Engineer: The target is a bacterial DUF4258 domain-containing protein, with this sequence: MPILERIRYAVREQDYRISAHANEEMSEDYLTSEDVEKILLSGQIKKRFSRDPRGTRYEIAGKSTDGRRANVVCRFLPSQVLSIITAFVEEKDRE

The starting nanobody, numbered sequentially rather than by an antibody scheme, is: QVQLQESGGGLVQAGGSLRLSCAASGSISTFDYAGWYRQAPGKQREFVAISLIRRTTYAGSVKGRFTISRDNAKNTVYLQMNSLEPEDTAVYYCNVNVEGVEYWGQGTQVTVSA

Predicted starting complex, target first:
């Protein structure tokens, strides 16, 4: 299964967790869990960080519900749950 | 290829109701998400409502007055719009995602007179 499809499957099954750090970053940019889901369901892999000893991190670029360009960084935990590490709006769309 | 057909727009007096429909053809998969956006003259398109897998959310200006729903058997999403105000006047666009591909409707005009 391609990794993006695996990520989207986790969203469809609601098998993901939003970290405390991600919640703080999301609050600063007025992003909700619904925005995270939309970004993951509609977005594309922008970056992979394959050398992280805790597992590969994926940066997914997509759009929030209100149309701002935004990114979600996520990683699969050993439990196979998708962890949302952070989410943020691209600088040019913060206004 | 998925095509969207919006319907249900029109002219209504303030306080009235309309129900918008957006039917998808050419697709056999259910929507990953489906939503409604609107654009008033001279303004940018703005979010109205979205139905995700297990959640719905609304713009603050329509919460409590508008209800999004869907009928997955008909591949159709609805927007029930109650207590309409002149500020709700806009072209309403359906937006859906099917298996990672985003589609937009052509728009339907809603006009709310005082």
């Amino acid at each position: 299964m391609p990794i993006l499809e695996r990520i989207r499957y986790a969203v469809r099954e609601q098998d993901y967790r939003i970290s405390a750090h991600a919640n703080e970053e999301m609050s600063e940019d007025y992003l909700t869990s619904e925005d995270v889901e939309k970004i993951l369901l509609s977005g594309q892999i922008k970056k992979r960080f394959s050398r992280d000893p805790r597992g590969t991190r994926y940066e997914i670029a997509g759009k929030s519900t209100d149309g701002r360009r935004a990114n979600v960084v996520c990683r699969f935990l050993p439990s196979q749950v998708l962890s949302i590490i952070t989410a943020f709006v691209e600088e040019k769309d913060r206004e | 290829q998925v095509q969207l057909q919006e319907s249900g727009g029109g002219l209504v007096q303030a306080g009235g109701s309309l129900r918008l429909s957006c039917a998808a053809s050419g697709s056999i998969s259910t929507f990953d998400y489906a939503g409604w956006y609107r654009q008033a003259p001279g303004k940018q398109r703005e979010f109205v409502a979205i139905s995700l897998i297990r959640r719905t959310t609304y713009a603050g200006s329509v919460k409590g007055r508008f209800t999004i729903s869907r009928d997955n058997a008909k591949n159709t999403v609805y927007l029930q719009m109650n207590s309409l105000e002149p500020e709700d006047t806009a072209v309403y666009y359906c937006n859906v995602n099917v298996e990672g591909v985003e589609y937009w409707g052509q728009g339907t005009q809603v006009t709310v007179s005082a």

Analyst: Every structure and every statement about binding here is a computed prediction, not a measurement.

Engineer: The first step is Leu52 to Pro, in the binder's CDR2. The leucine rests against the target's Glu34 and Glu37. What happens?

Analyst: Predicted binding is greatly reduced, and no reliable pose emerges. Proline restricts the backbone and lacks leucine's reach, so it may both distort the loop and withdraw contact from the target's helix.

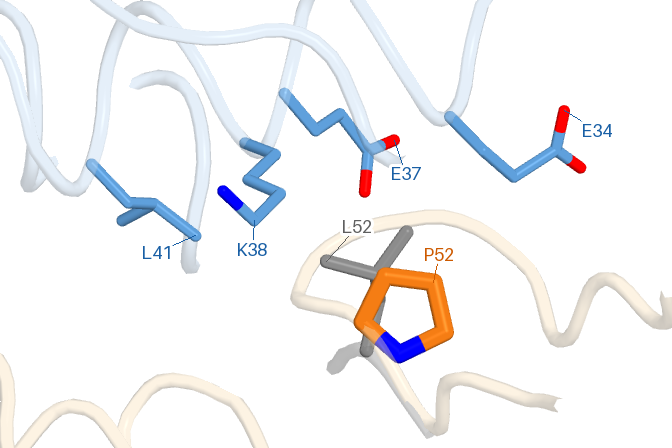
Leu52 to Pro, overlaid on the earlier pose near Glu34, Glu37, Lys38 and Leu41, with the old side chain gray, the new one orange and target residues blue. Only one of the repeated predictions is pictured each time, with dashes for its possible hydrogen bonds; the discussion ignores those that don't recur across predictions.

Engineer: Its CDR2 neighbor lies against the target's Arg12. What about Ile53 to Asp?

Analyst: That leaves predicted binding sharply reduced, with no clear placement on the target. Aspartate might seem a natural partner for arginine, but arginine also has a hydrocarbon stem, which a nonpolar side chain probably covers better.

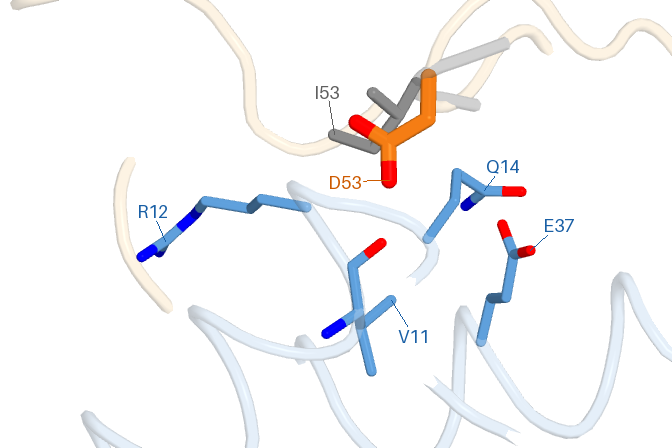
Ile53 to Asp, overlaid on the earlier pose near the target's Val11, Arg12, Gln14 and Glu37.

Engineer: Also in CDR2, Arg54 leans on the target's Gln14. How does Arg54 to Ala fare?

Analyst: Predicted binding is greatly reduced, and the complex becomes uncertain. Alanine gives up both length and positive charge. Either could matter, though that modest contact hardly explains so large an effect.

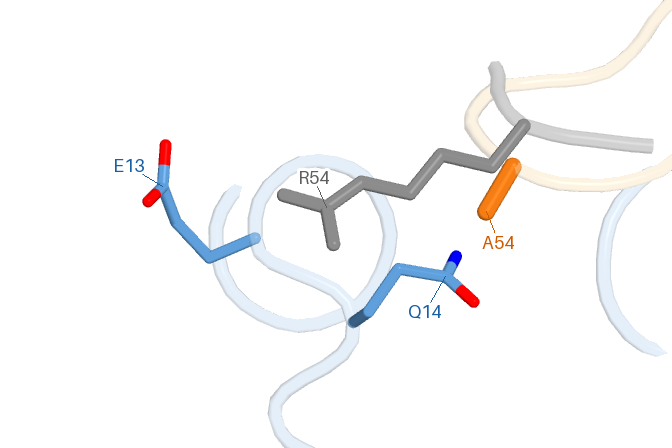
Arg54 to Ala, with the target's Glu13 and Gln14.

Engineer: Back at the leucine touching the target's Glu34 and Glu37, what does Leu52 to Tyr do?

Analyst: Predicted binding is reduced, less severely than with proline, though again without a dependable pose. A broad, rigid ring may be hard to fit between CDR2 and the helix. The working design is still the starting sequence.

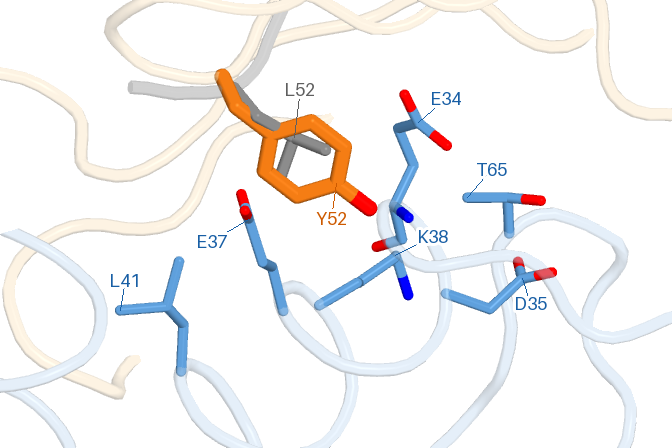
Leu52 to Tyr, overlaid on the earlier pose near the target's Glu34, Asp35, Glu37, Lys38, Leu41 and Thr65.

Engineer: In the binder's CDR1, Tyr33 lies across the target's Lys38, Leu41 and Ser42. What comes of Tyr33 to Ala?

Analyst: Greatly reduced predicted binding, and no convincing complex. An aromatic ring can cover a lysine stem and a leucine at once. Alanine's methyl group presumably leaves that surface bare.

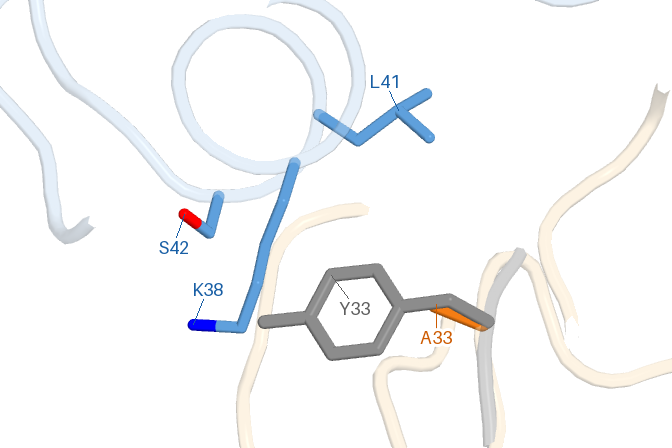
Tyr33 to Ala, overlaid on the earlier pose near the target's Lys38, Leu41 and Ser42.

Engineer: Asn97, in CDR3, only grazes the target's Leu41 and Ser42. And Asn97 to Tyr?

Analyst: Here predicted binding is heavily reduced, and the nanobody's position is unresolved. Light contact need not mean spare room. The ring may crowd the target or the binder's own Tyr33, which meets the same residues.

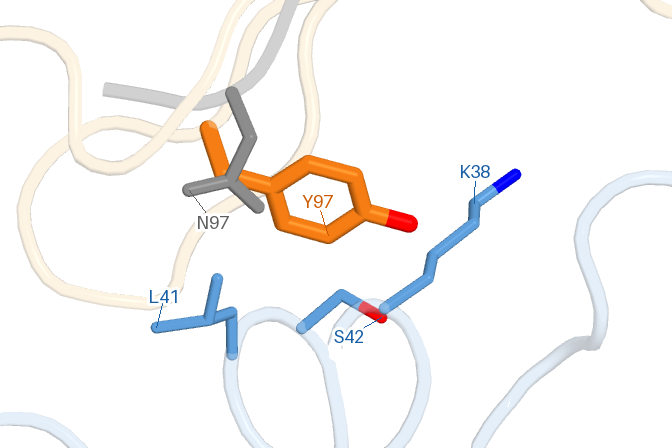
Asn97 to Tyr, with the target's Lys38, Leu41 and Ser42.

Engineer: Next is Tyr33 to His, at the ring covering the target's Lys38, Leu41 and Ser42.

Analyst: Predicted binding is greatly reduced, with no trustworthy pose. Histidine is aromatic, but smaller and more polar, so it is probably a poor cover for these hydrocarbon surfaces.

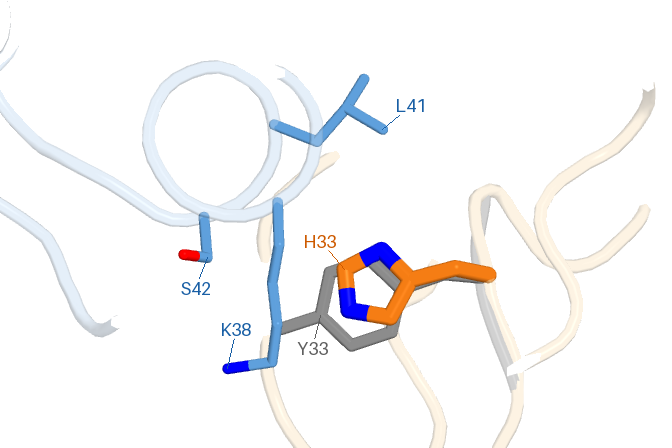
Tyr33 to His, overlaid on the earlier pose near the target's Lys38, Leu41 and Ser42.

Engineer: What about Leu52 to Gly, removing the side chain that meets the target's Glu34 and Glu37?

Analyst: The result is sharply reduced predicted binding and no settled complex. Glycine likely leaves a gap and loosens the loop. Taken with proline and tyrosine, it suggests that this site is particular about size and shape.

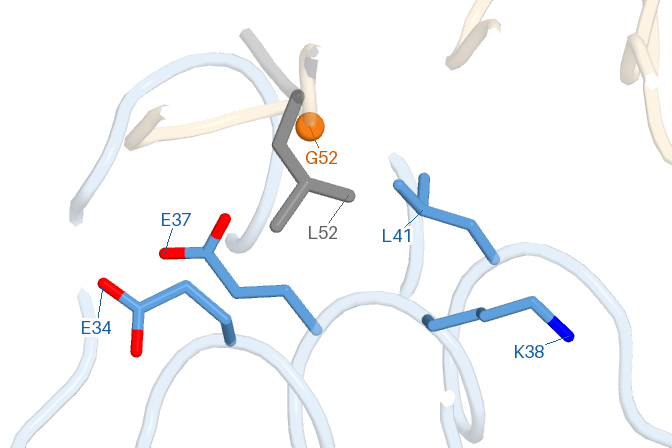
Leu52 to Gly, overlaid on the earlier pose near the target's Glu34, Glu37, Lys38 and Leu41.

Engineer: Gly100, in CDR3, brushes the target's Arg8, Leu41 and Ser42. What does Gly100 to Ala give?

Analyst: Predicted binding is greatly reduced, and no firm pose is found. The faint contacts don't explain it. Glycine can adopt backbone angles that other residues resist, and CDR3 may need those to turn.

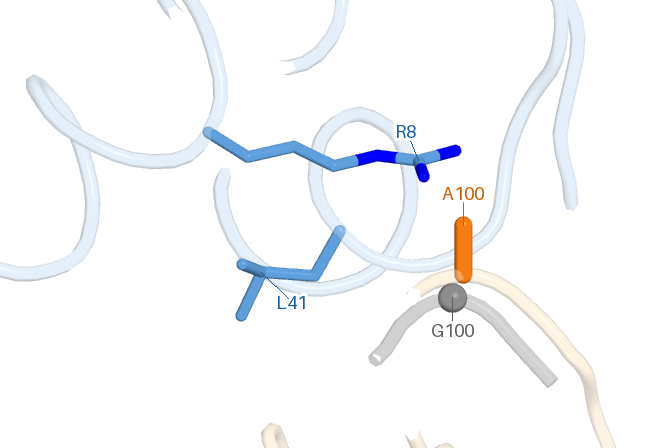
Gly100 to Ala, with the target's Arg8 and Leu41.

Engineer: And Gly100 to Gln, a longer, polar residue at that same light contact with the target's Arg8, Leu41 and Ser42?

Analyst: Again predicted binding is greatly reduced, with the placement in doubt. Two quite different side chains fare alike, which points to a need for glycine's flexibility or its lack of bulk. The working design remains unaltered.

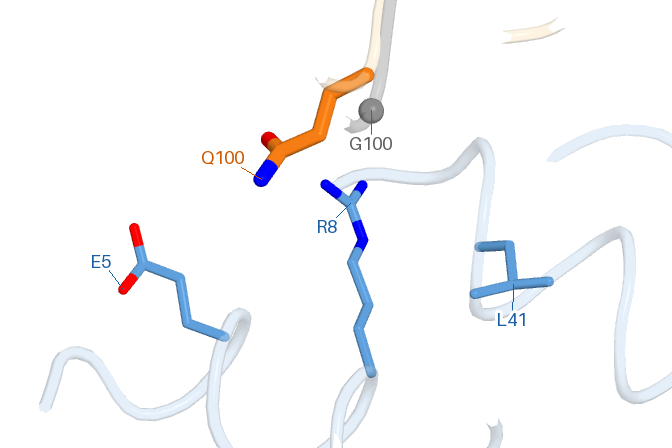
Gly100 to Gln, with the target's Glu5, Arg8 and Leu41.

Engineer: How about Leu52 to Ile, again at the CDR2 contact with the target's Glu34 and Glu37?

Analyst: Predicted binding is improved, and this becomes the working design. Ile52 keeps both glutamate contacts and adds the target's Lys38, while the binder's Ile53 gains contact with Gln14 and Leu41. Isoleucine has leucine's size but branches closer to the backbone, which may seat the loop more snugly against the helix.

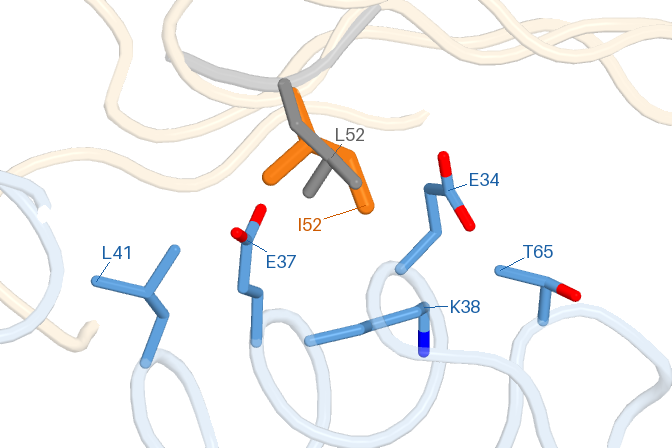
Leu52 to Ile, with the target's Glu34, Glu37, Lys38, Leu41 and Thr65.

Engineer: Asp32, in CDR1, forms a salt bridge with the target's Arg12 and lies against both it and Leu41. What does Asp32 to Glu do?

Analyst: It leaves predicted binding reduced. The salt bridge and Leu41 contact survive, but the binder's Ile50 loses the target's Thr65, and Ile53 loses Leu41. The extra methylene may nudge the nanobody out of place, so length seems to matter as well as charge.

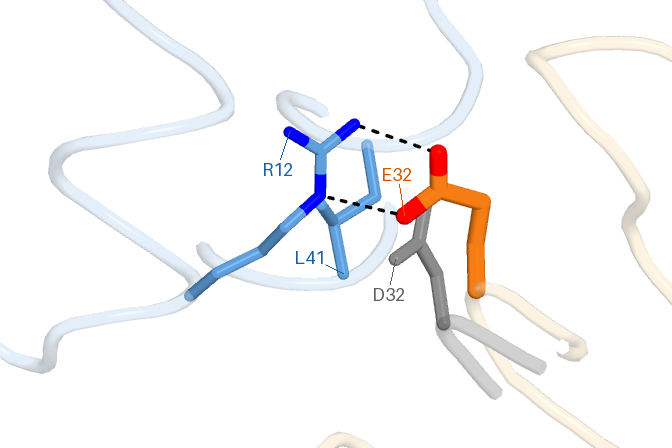
Asp32 to Glu, with the target's Arg12 and Leu41.

Engineer: Arg55, in CDR2, forms salt bridges with the target's Glu34 and Glu37, rests on Glu34 and hydrogen-bonds to Ser33. What follows from Arg55 to Trp?

Analyst: Predicted binding is greatly reduced. Tryptophan still lies on Glu34 and makes a hydrogen bond to Glu37, but both salt bridges and the Ser33 bond disappear. This acidic patch probably needs a positive charge, which a neutral ring cannot supply.

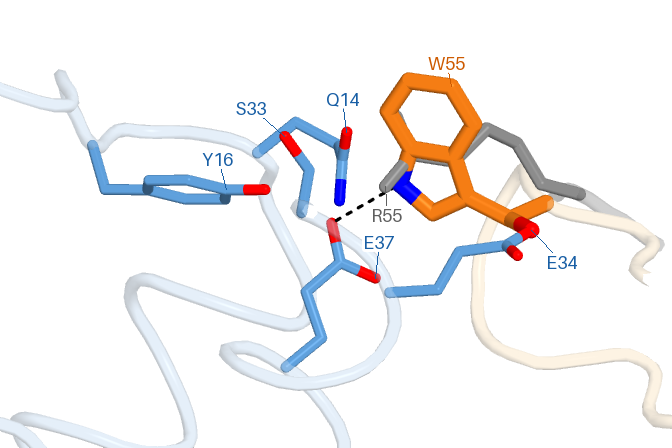
Arg55 to Trp, with the target's Gln14, Tyr16, Ser33, Glu34 and Glu37.

Engineer: In the working design, Thr57 of CDR2 makes only faint contact with the target's Glu34. What about Thr57 to Val?

Analyst: With valine, predicted binding is improved, so the working design now carries Ile52 and Val57. The new side chain sits more fully against Glu34. It has nearly threonine's shape, with a methyl in place of the hydroxyl, and likely suits the glutamate's hydrocarbon stem better.

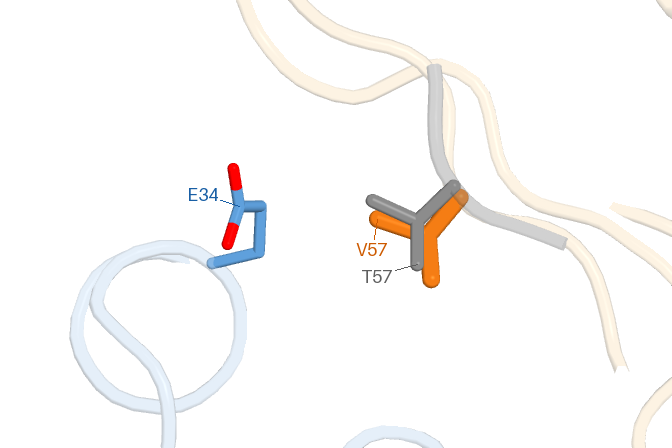
Thr57 to Val, with the target's Glu34.

Engineer: Tyr33 still covers the target's Lys38, Leu41 and Ser42. How does Tyr33 to His fare on this updated design?

Analyst: As before, predicted binding is greatly reduced and no credible pose appears. The CDR2 mutations don't compensate, which suggests the smaller, polar ring is a poor match in itself.

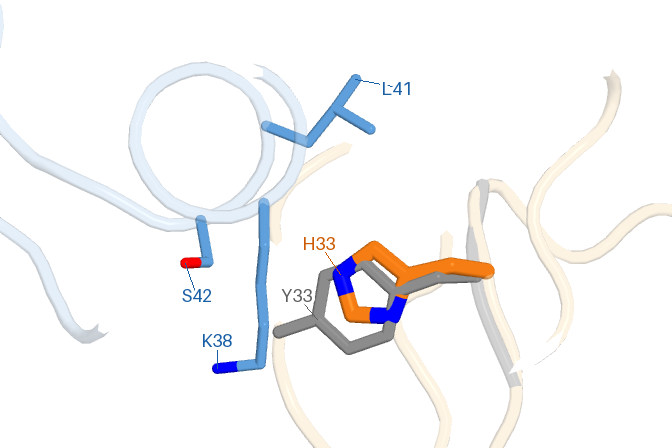
Tyr33 to His, overlaid on the earlier pose near the target's Lys38, Leu41 and Ser42.

Engineer: And Tyr33 to Phe, at that same contact with the target's Lys38, Leu41 and Ser42?

Analyst: Predicted binding is essentially unchanged, and the working design keeps tyrosine. Phenylalanine holds all those contacts, while the binder's Glu102 gains a salt bridge to Lys38 and touches Ser42, without a clear net benefit. Set beside alanine and histidine, this implies that the six-membered ring matters more than the hydroxyl.

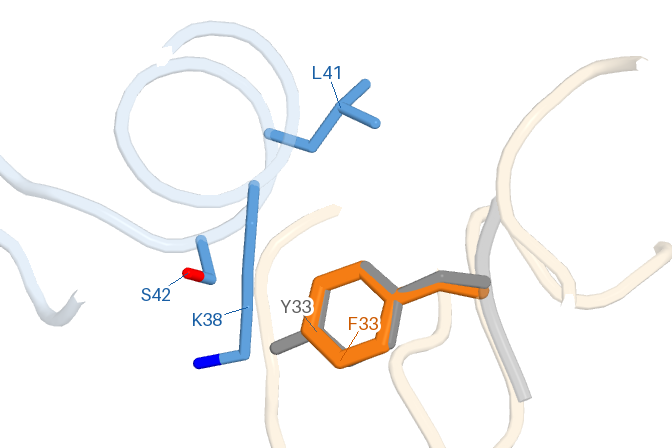
Tyr33 to Phe, with the target's Lys38, Leu41 and Ser42.

Engineer: Ile53 now lies against the target's Arg12, Gln14 and Leu41. What happens with Ile53 to His?

Analyst: Predicted binding is reduced. Histidine hydrogen-bonds to the backbone of Arg12 and still meets Gln14, but loses Leu41, and the binder's Arg55 loses its bond to the target's Ser33. As with aspartate, a polar group seems a poor trade for nonpolar contact here.

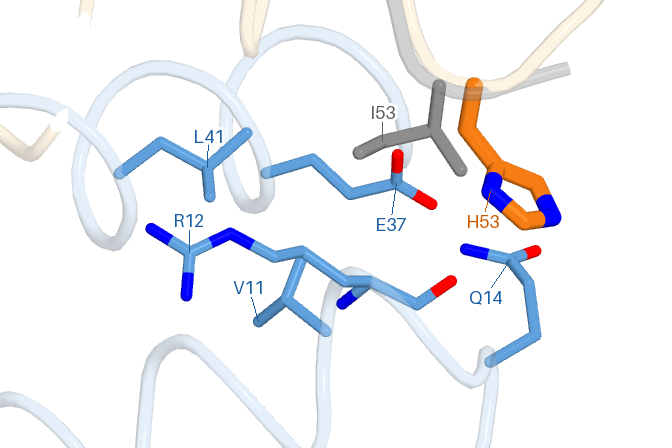
Ile53 to His, with the target's Val11, Arg12, Gln14, Glu37 and Leu41.

Engineer: Glu99, in CDR3, just skims the target's Arg8 and Arg12. What is the effect of Glu99 to Val?

Analyst: Predicted binding stays about the same, so the mutation is not carried forward. Valine only grazes Arg12. Despite the nearby arginines, the glutamate's charge apparently contributes little, perhaps because it sits at the exposed rim.

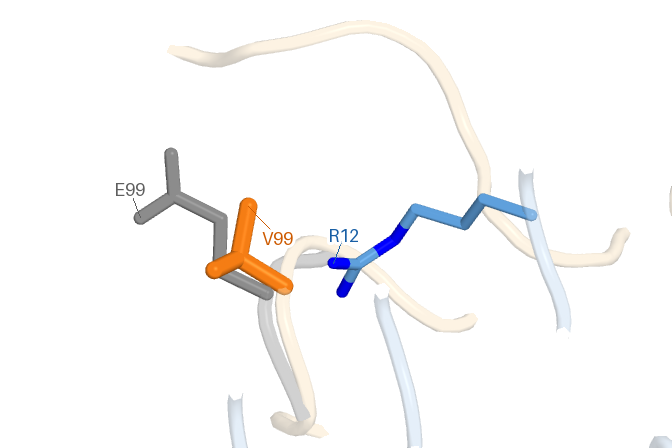
Glu99 to Val, with the target's Arg12.

Engineer: In the working design, Asn97 of CDR3 hydrogen-bonds to the backbone of the target's Leu41. What about Asn97 to Ala?

Analyst: Predicted binding is improved, and alanine joins the working design. It gives up that bond and only brushes Ser42, but other binder residues gain: Tyr33 hydrogen-bonds to the target's Ser42, Tyr37 settles against Thr65, and Glu102 forms a salt bridge with Lys38. A small residue probably lets its neighbors close in, which also fits the result with bulky tyrosine.

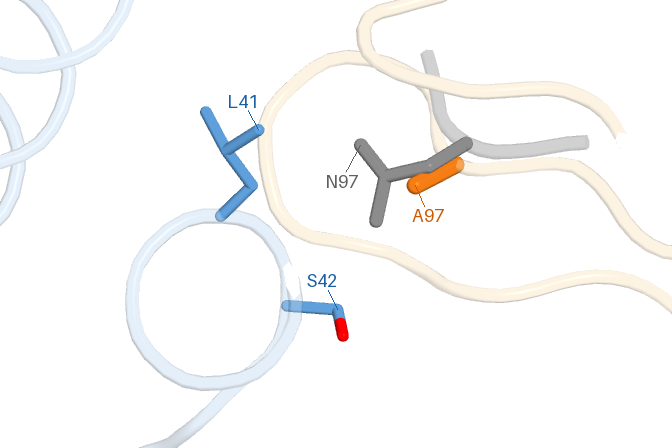
Asn97 to Ala, with the target's Leu41 and Ser42.

Engineer: Which design comes out best overall?

Analyst: The one combining Leu52 to Ile, Thr57 to Val and Asn97 to Ala. Its predicted binding is greatly improved over the start, and its interface is modelled with confidence. Its sequence is: QVQLQESGGGLVQAGGSLRLSCAASGSISTFDYAGWYRQAPGKQREFVAISIIRRTVYAGSVKGRFTISRDNAKNTVYLQMNSLEPEDTAVYYCNVAVEGVEYWGQGTQVTVSA

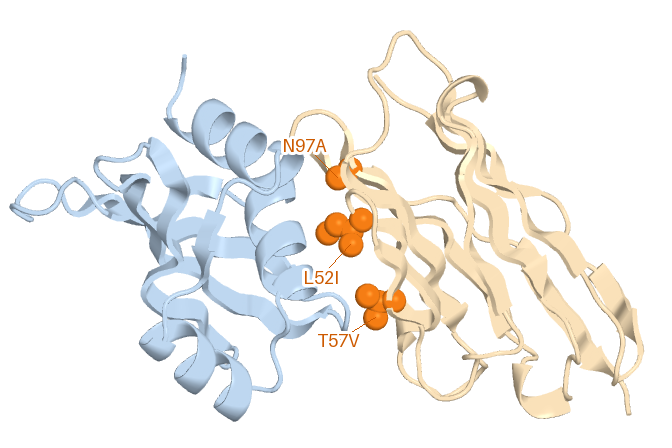
The whole final complex, with the target pale blue, the binder pale orange and the side chains that differ from the start as orange spheres.

Engineer: So what does this target want from a binder?

Analyst: The predictions favor close, largely nonpolar contact along the target's helix from Glu34 to Ser42. On the binder, that means tyrosine or phenylalanine at 33 over Lys38, Leu41 and Ser42, isoleucine at 52 against Glu34, Glu37, Lys38 and Leu41, and valine at 57 on Glu34. Isoleucine at 53 spans the target's Arg12, Gln14 and Leu41. The binder's Tyr37, Phe47 and Ile50 meet the target's Thr65, though no step tests them.

Charged pairs flank that core: the binder's short Asp32 with the target's Arg12, Arg55 with Glu34 and Glu37, and Glu102, also untested, with Lys38. The predictions further favor a small residue at binder position 97 and keeping Gly100 and Arg54, although contacts explain the last two poorly. Position 99 appears more tolerant.

They weigh against a smaller or more polar side chain at 33, proline, glycine or tyrosine at 52, polar residues at 53, a longer acid at 32, losing the positive charge at 55, and added bulk at 97 or 100.